# Side-chain replacements in a nanobody against a Rhizobium response regulatory domain

The target was a response regulatory domain-containing protein from Rhizobium.

Target sequence: MRILLVEDNILLGGALQEHLSSMGWDVIWVTGYRLGADILCRMSFDIICLDRRLPDGDGFDLLRRGLARCPTIIMSAFDQLSDRLEAKRLGAADYLIKPFRLEKLTHRIGLLAGLEPSRVPALSPSRP

Starting nanobody, numbered sequentially and not by an antibody scheme: DVQLVESGGGLVQPGGSLRLSCAYSGSSVRFVALDWYRQAPGKERELVAGILLDEYAYADSTNYADSVKGRFTISRDSAKNTVYLQMNSLKPEDTAVYYCNAIAQRSRPLYAYWGQGTQVTVSS

Backbone model:
């Protein structure tokens, strides 16, 4: 399974890449909008994990341009209903509010990839 | 380090041919794509041709600017870590500095890397 990670925060992006790779998934990580758009024009992905705020653009514009052709999880610090509704209108498959545990992301990816329930990474019940 | 070394530029008459080479290398580097760009005097740098190197993709994925389709061919020799641009039926408007560009992942996120460029001059 190939995942595009679009995340400009080096610490979070590094932790995400390492964690997702530990699941045996192939992770391509970009830190900006322009390189993300270029890569999406040239490669196929099974899942996209997409930060809304990028140093050189708005992550939602990848959806608006139709470049995200697979299930896309938005990762955002913005917890407004209007932002969630806009993500849904643009075709995002999920919307995660930062901060979130890494296991929450892998669980959501497993569900979107159609993994058997026994193989979906568990969400920790001790954290919201 | 990622290194890109272009060669093969020169002076050629209209209708002639040249083959550009870009040797790409790097310790612990995953190369994803190699592209040729060109920049004519007073103009913006523009994509000429690109090739996807990712071993997880289907067959090679190449793309071309409309102005060069049918005349230029991008290809790769993975044994030599070299990408070529075969340029046929050259025109004066093809005169530019040609740059190799790589999209590569060293140990963390992908980055774009540029070569120094090689001059191509097509003069009647």
């Amino acid at each position: 399974m190939r995942i595009l990670l679009v995340e400009d925060n080096i610490l979070l992006g590094g932790a995400l890449q390492e964690h997702l790779s530990s699941m045996g998934w192939d992770v391509i990580w970009v830190t900006g909008y322009r390189l993300g758009a270029d890569i999406l024009c040239r490669m196929s992905f099974d899942i996209i994990c997409l930060d809304r705020r990028l140093p050189d653009g708005d992550g939602f514009d990848l959806l608006r341009r139709g470049l995200a052709r697979c299930p896309t999880i938005i990762m955002s610090a913005f917890d407004q209903l209007s932002d969630r509704l806009e993500a849904k209108r643009l075709g995002a498959a999920d919307y995660l509010i930062k901060p979130f545990r890494l296991e929450k992301l892998t669980h959501r990816i497993g569900l979107l990839a159609g993994l058997e329930p026994s193989r979906v990474p568990a969400l920790s019940p001790s954290r919201p | 380090d990622v290194q890109l070394v272009e060669s093969g530029g020169g002076l050629v008459q209209p209708g002639g041919s040249l083959r550009l080479s870009c040797a790409y290398s790097g310790s612990s580097v995953r190369f994803v794509a190699l592209d040729w760009y060109r920049q004519a005097p007073g103009k913006e740098r523009e994509l000429v041709a690109g090739i996807l190197l990712d071993e997880y993709a289907y067959a090679d994925s190449t793309n071309y600017a409309d102005s060069v389709k049918g005349r230029f061919t991008i290809s790769r020799d993975s044994a030599k870590n070299t990408v070529y641009l075969q340029m046929n039926s050259l025109k004066p408007e093809d005169t530019a500095v040609y740059y190799c560009n790589a999209i590569a992942q060293r140990s963390r996120p992908l980055y774009a890397y540029w070569g120094q460029g090689t001059q191509v001059t097509v003069s009647s």

The structures and binding effects described here were all predicted by computation, and none was measured.

## CDR2 beside the target's Arg42 and Met43

Round 1 made the replacement L52V in CDR2, and predicted binding was greatly improved. Leu52 had rested against the target's Met43, whereas the shorter valine lay against Arg42, at the end of the adjoining helix. Other binder residues also gained contacts: Arg30 with the target's Ile28, Tyr58 with Cys41, and Tyr56 with Ser44, through a hydrogen bond between their backbones. The smaller side chain may have let the loop settle more closely onto the target. The L52V design became the baseline, the design on which further replacements were made and against which they were judged.

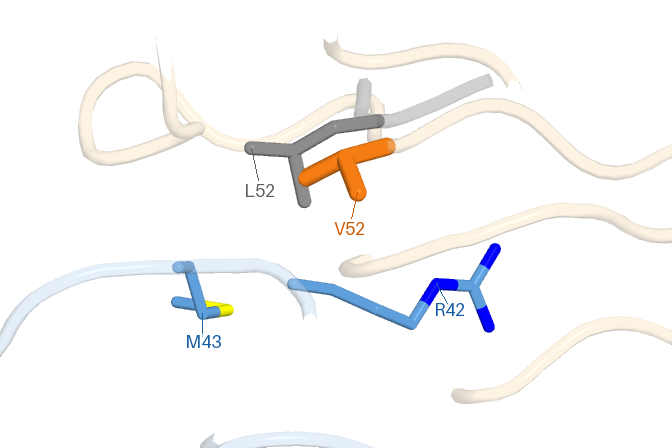
L52V is shown with the old side chain in gray, the new one in orange, and the target's Arg42 and Met43 in blue. Here and below, any dashes link polar atoms that lie close in one sampled model; the text follows the consensus of the predictions, so the two can differ.

## CDR3 and CDR1 along the target's Trp29 strand

In round 2, L110Y in CDR3 was predicted to impair binding severely. Leu110 had fitted between Ile28 and Val30 on a target strand and Ile39 on the nearby helix. Tyrosine kept the backbone hydrogen bond to the target's Trp29, but of those hydrophobic partners it retained only Ile28. The binder's Arg30 and Val32 also lost their contacts with Ile28 and Met43, respectively. A large, flat ring with a polar tip probably could not fit where leucine had, and Leu110 was kept.

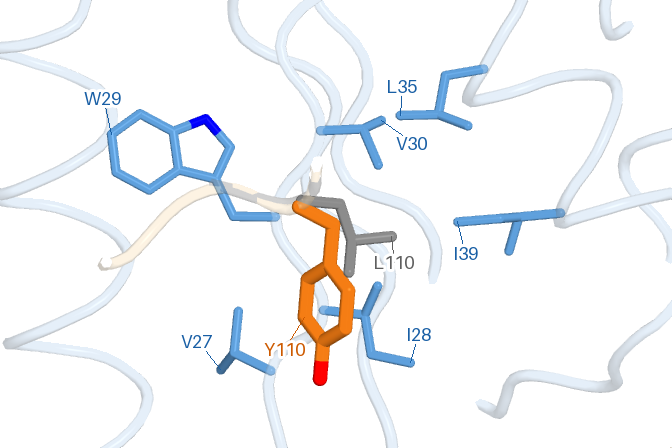
L110Y is shown with the target's Val27 to Val30, Leu35 and Ile39.

Round 3 changed the neighbouring position with P109S, and the modelled interface deteriorated sharply. Proline had lain against the target's Trp29 and Thr31. Serine touched only Trp29, and the binder's Arg30 again parted from the target's Ile28. Proline offers a nonpolar ring and restricts the backbone, so a small polar residue may have cost both packing and loop rigidity. The replacement was discarded.

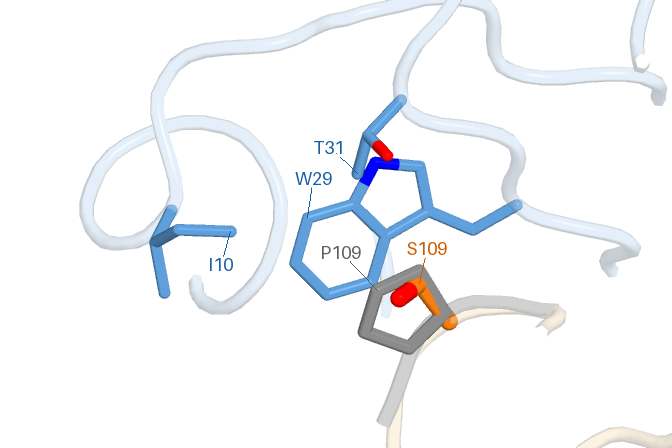
P109S is shown near the target's Ile10, Trp29 and Thr31.

The L110I design of round 4 was expected to be a weaker binder than the baseline. Isoleucine preserved the backbone bond to the target's Trp29 and the contact with Ile28, but exchanged Val30 and Ile39 for Leu35. Leucine and isoleucine have the same size and differ in where they branch. Together with round 2, this suggested that the site selected for shape as well as hydrophobicity. Leucine stayed.

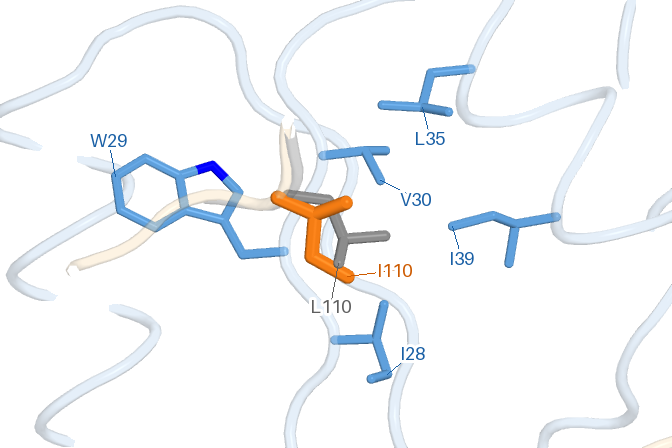
L110I is shown among the target's Ile28, Trp29, Val30, Leu35 and Ile39.

Round 5 introduced R108G in CDR3, which was predicted to improve binding. The long arginine had only grazed the target's Trp29. With glycine, the binder's backbone formed a hydrogen bond to Gln17 on a target helix. Glycine can adopt backbone angles that are unfavorable for other residues, which may have allowed the loop to turn toward this partner. R108G joined L52V in the baseline.

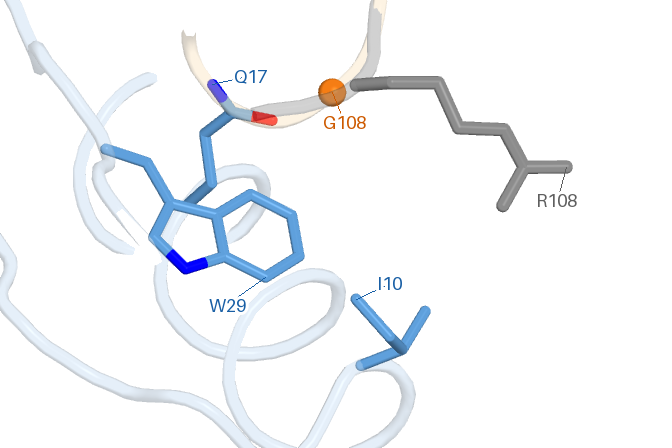
R108G is shown with the target's Ile10, Gln17 and Trp29.

With R30K in CDR1, tried in round 6, predicted binding was essentially unchanged. Like arginine, lysine formed a salt bridge with the target's Asp26, lay against Ile28 and sat near the like charge of Arg2. The binder's Gln105 gained a contact with the target's Ile28 and a hydrogen bond to the Trp29 backbone, without evident net benefit. Either long, positive side chain appeared to serve, and the baseline kept Arg30.

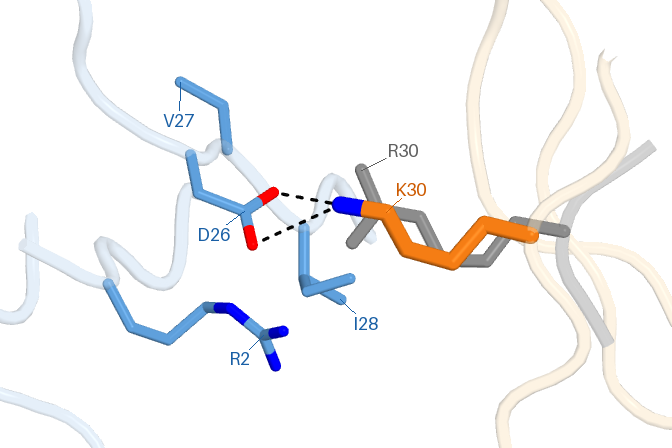
R30K is shown beside the target's Arg2, Asp26, Val27 and Ile28.

## Backbone contacts and packing in CDR2 and CDR3

Round 7 combined V52G and Y56F in CDR2, and predicted binding was greatly reduced. Glycine gave up valine's contact with the target's Arg42 and found no lasting substitute. Phe56 still leaned on the target's Arg2 but lacked the backbone bond to Ser44. The binder's Tyr58 lost its hold on Cys41 and Arg42, although Ile103 gained a contact with the target's Ile39. Because the Ser44 bond had involved the main chain and not the tyrosine hydroxyl, its loss suggested a shift of the loop. Neither replacement could be blamed separately, and both were dropped.

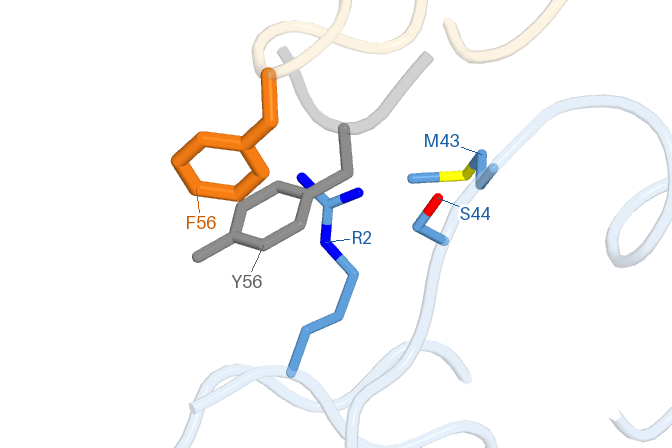
Y56F is shown with the target's Arg2, Met43 and Ser44.

In round 8, G108L in CDR3 gave a design expected to be a much weaker binder. Leucine made side-chain contacts with the target's Gln17 and Trp29, but the backbone hydrogen bond to Gln17 disappeared. Neither arginine nor leucine had supported that bond, so backbone freedom or small size probably mattered more here than added contact surface. Gly108 was retained.

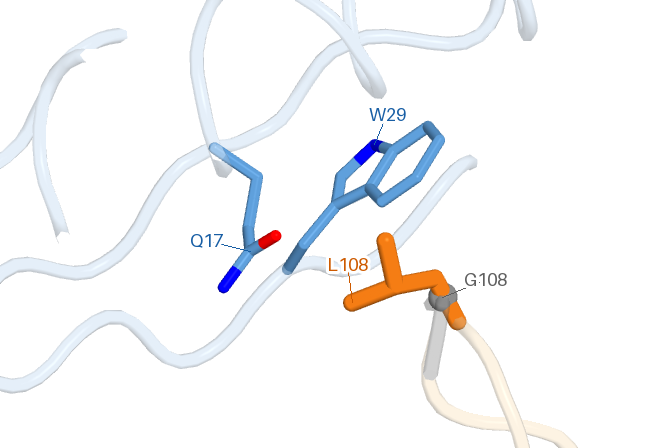
G108L is shown next to the target's Gln17 and Trp29.

Round 9 paired Y58Q in CDR2 with L110A in CDR3, and the modelled interface deteriorated markedly. Tyr58 had spread across the target from Cys41 to Ser44 and bonded to the Arg42 backbone, whereas glutamine made no persistent contact. Ala110 kept the backbone bond to the target's Trp29 but no longer reached Ile28, Val30 or Ile39. The binder's Tyr56 also came away from Arg2 and Ser44. New contacts from Val52 to the target's Met43 and from Ile103 to its Ile39 did not compensate. Both loops had lost packing at once, so their shares of the effect could not be separated. The baseline stood.

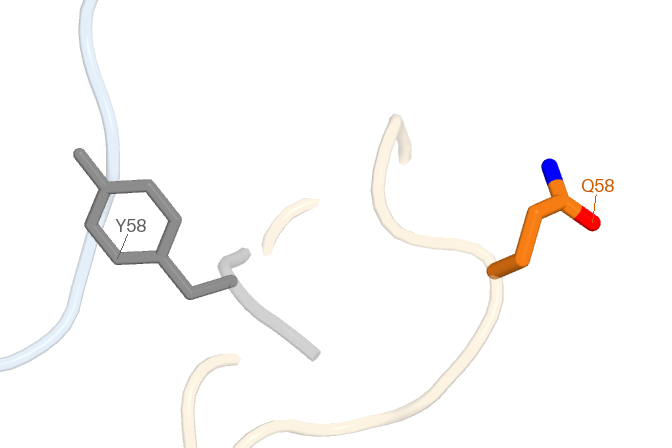
Y58Q is shown with the old binder laid onto the new pose and no target residue close enough to be drawn.

## CDR2 and the charged residues of the interface

Y56L, the CDR2 replacement of round 10, was predicted to impair binding. Leucine maintained contact with the target's Arg2, but the backbone bond to Ser44 was lost. The binder's Tyr58 also lost its contact with Cys41 and its backbone bond to Arg42. The side chain at position 56 thus seemed to influence how this stretch of CDR2 lay against the target. The replacement was not carried forward.

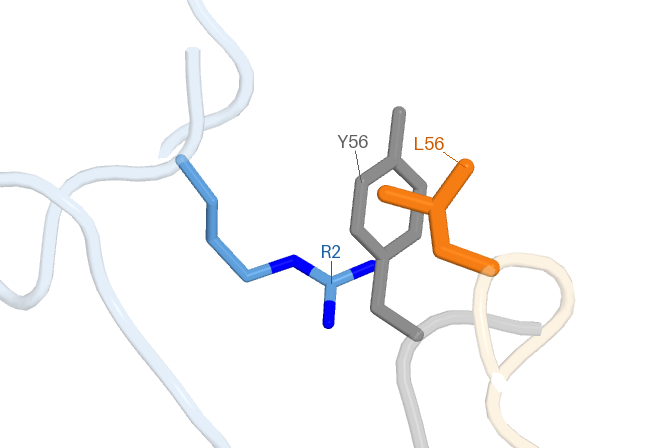
Y56L is shown beside the target's Arg2, with the old binder laid onto the new pose.

Round 11 tested D54F in the same loop, and predicted binding was reduced. Asp54 had formed a salt bridge with the target's Arg2 and touched Met43, while phenylalanine held no stable contact. The bond between the binder's Tyr56 and the target's Ser44 also broke. In CDR1, Arg30 left the target's Arg2 and Ile28 and bonded to the Val27 backbone. A small acid probably suited this position because it tethered the loop to a positive charge, which an aromatic ring did not do. Asp54 remained.

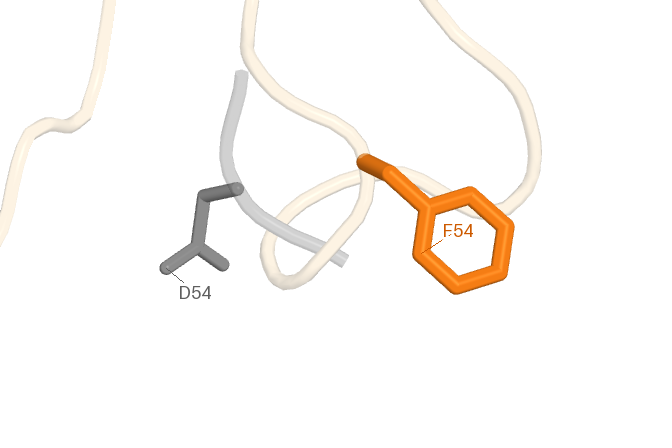
D54F is shown with the old binder superimposed on the new pose, where no target residue is near enough to be drawn.

Round 12 brought together Y56R in CDR2 and A112E in CDR3, and the modelled interface improved. Arg56 kept the contact with the target's Arg2 and the backbone bond to Ser44. It added further hydrogen bonding to Ser44, a contact with Met43 and a salt bridge with Asp46. Ala112 had had no regular partner, but glutamate formed a salt bridge with Arg34 on the target helix. These gains presumably outweighed any repulsion between Arg56 and Arg2, although the benefit could not be assigned to either replacement alone. Both entered the baseline.

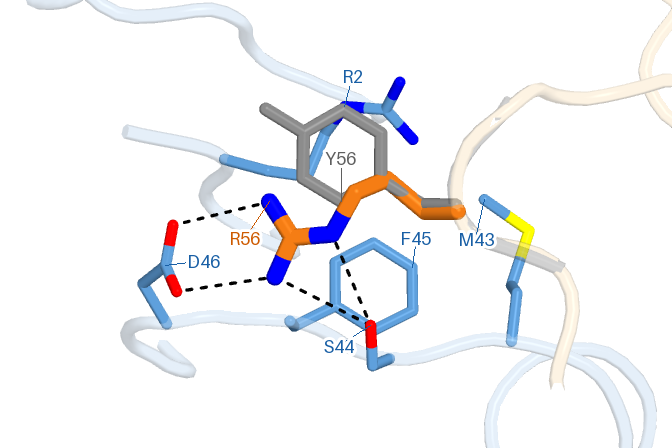
Y56R is shown with the target's Arg2 and Met43 to Asp46.

The R56I design of round 13 was expected to be a weaker binder than this new baseline. Isoleucine touched the target's Asp26 and made none of arginine's interactions with Arg2, Met43, Ser44 or Asp46. The binder's Tyr58 also separated from Cys41 and Arg42. A short, branched hydrocarbon was apparently a poor match for the polar groups of this target loop. Arg56 was kept, though the comparison showed only its advantage over isoleucine and left open its advantage over tyrosine.

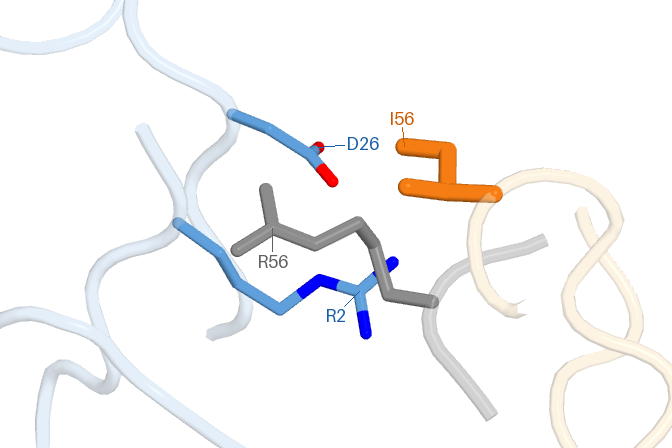
R56I is shown near the target's Arg2 and Asp26, with the old binder laid onto the new pose.

In round 14, D35E in CDR1 was predicted to impair binding greatly. Both acids formed a salt bridge with the target's Arg42, and glutamate even avoided aspartate's close approach to the target's Asp38, so the local contacts did not explain the result. Elsewhere, the binder's Val32 gained a contact with Ile39, while Tyr58 lost Cys41. The Arg56 backbone lost its bonding to the target's Ser44, though its side chain gained a bond to the Ser44 backbone. The extra methylene may have preserved the salt bridge at the cost of displacing CDR2. Asp35 was retained.

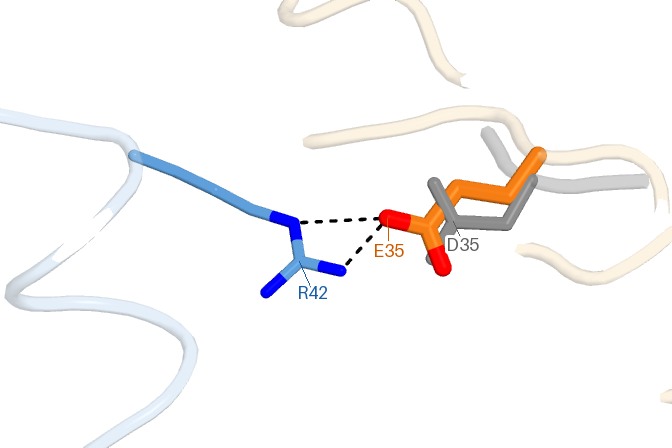
D35E is shown with the target's Arg42.

Round 15 combined D54N and R56K in CDR2, and predicted binding was sharply reduced. Uncharged Asn54 lost the salt bridge and only brushed the target's Arg2 and Met43. Lys56 kept a positive charge but made no sustained contact, and the binder's Tyr58 again withdrew from Cys41 and Arg42. The missing negative charge, the loss of arginine's broad hydrogen-bonding group, or both could have been responsible. Neither replacement was adopted.

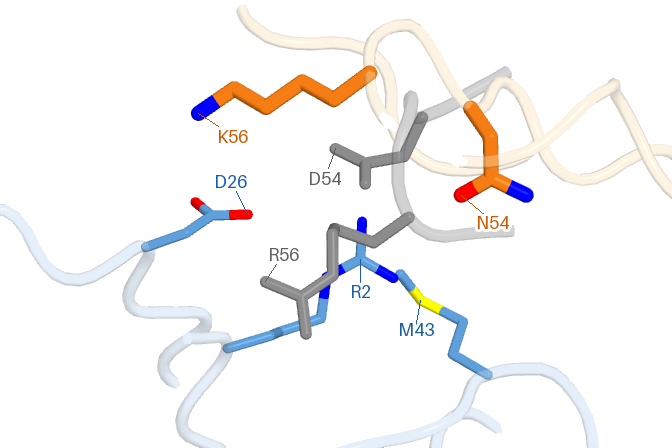
D54N and R56K are shown with the target's Arg2, Asp26 and Met43, with the old binder laid onto the new pose.

## The interface as a whole

The best design was that of round 12, which carried L52V, Y56R, R108G and A112E. It was expected to be a much stronger binder than the starting nanobody, and its interface was modelled with confidence.

Its sequence was: DVQLVESGGGLVQPGGSLRLSCAYSGSSVRFVALDWYRQAPGKERELVAGIVLDERAYADSTNYADSVKGRFTISRDSAKNTVYLQMNSLKPEDTAVYYCNAIAQRSGPLYEYWGQGTQVTVSS

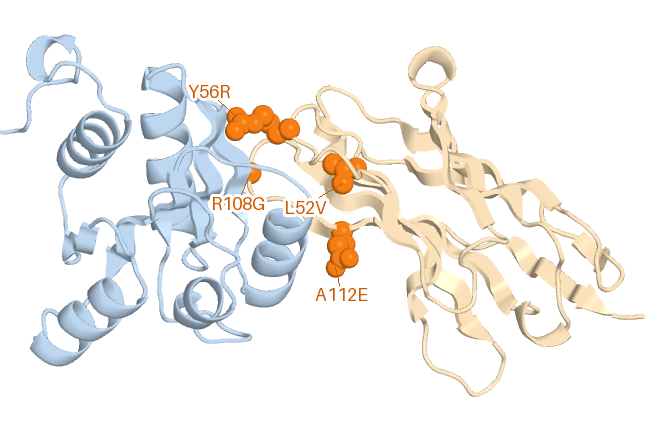
The whole final complex is shown with the target in pale blue, the binder in pale orange, and the side chains that differ from the start as orange spheres.

Along the target's Trp29 strand, the predictions favored a closely fitted CDR3. Leucine at binder position 110 bridged the target's Ile28, Val30 and Ile39, proline at 109 covered Trp29 and Thr31, and glycine at 108 brought the backbone to Gln17. The binder's Ile103, which was never varied, added hydrophobic contact with the target's Leu35 and Ile39.

Along the target's Cys41 to Asp46 segment, they favored a CDR2 with a compact valine at 52, arginine at 56 and tyrosine at 58, although Tyr58 was only ever replaced together with another residue. The backbone bond from position 56 to the target's Ser44 was missing in every unfavorable design with a CDR2 replacement, which made it a useful sign of a well-seated loop.

Around these regions, the favored design matched the target's charges. It placed short acids at binder positions 35 and 54 opposite Arg42 and Arg2, and a long basic residue at 30 opposite Asp26. Glutamate at 112 faced the target's Arg34, though its separate value was untested.

The predictions argued against bulk at 108, serine at 109, a ring or altered branching at 110, an aromatic residue at 54 and aliphatic residues at 56. They also argued against assuming that a conservative replacement was harmless: R30K was tolerated, but L110I reduced predicted binding and D35E reduced it greatly.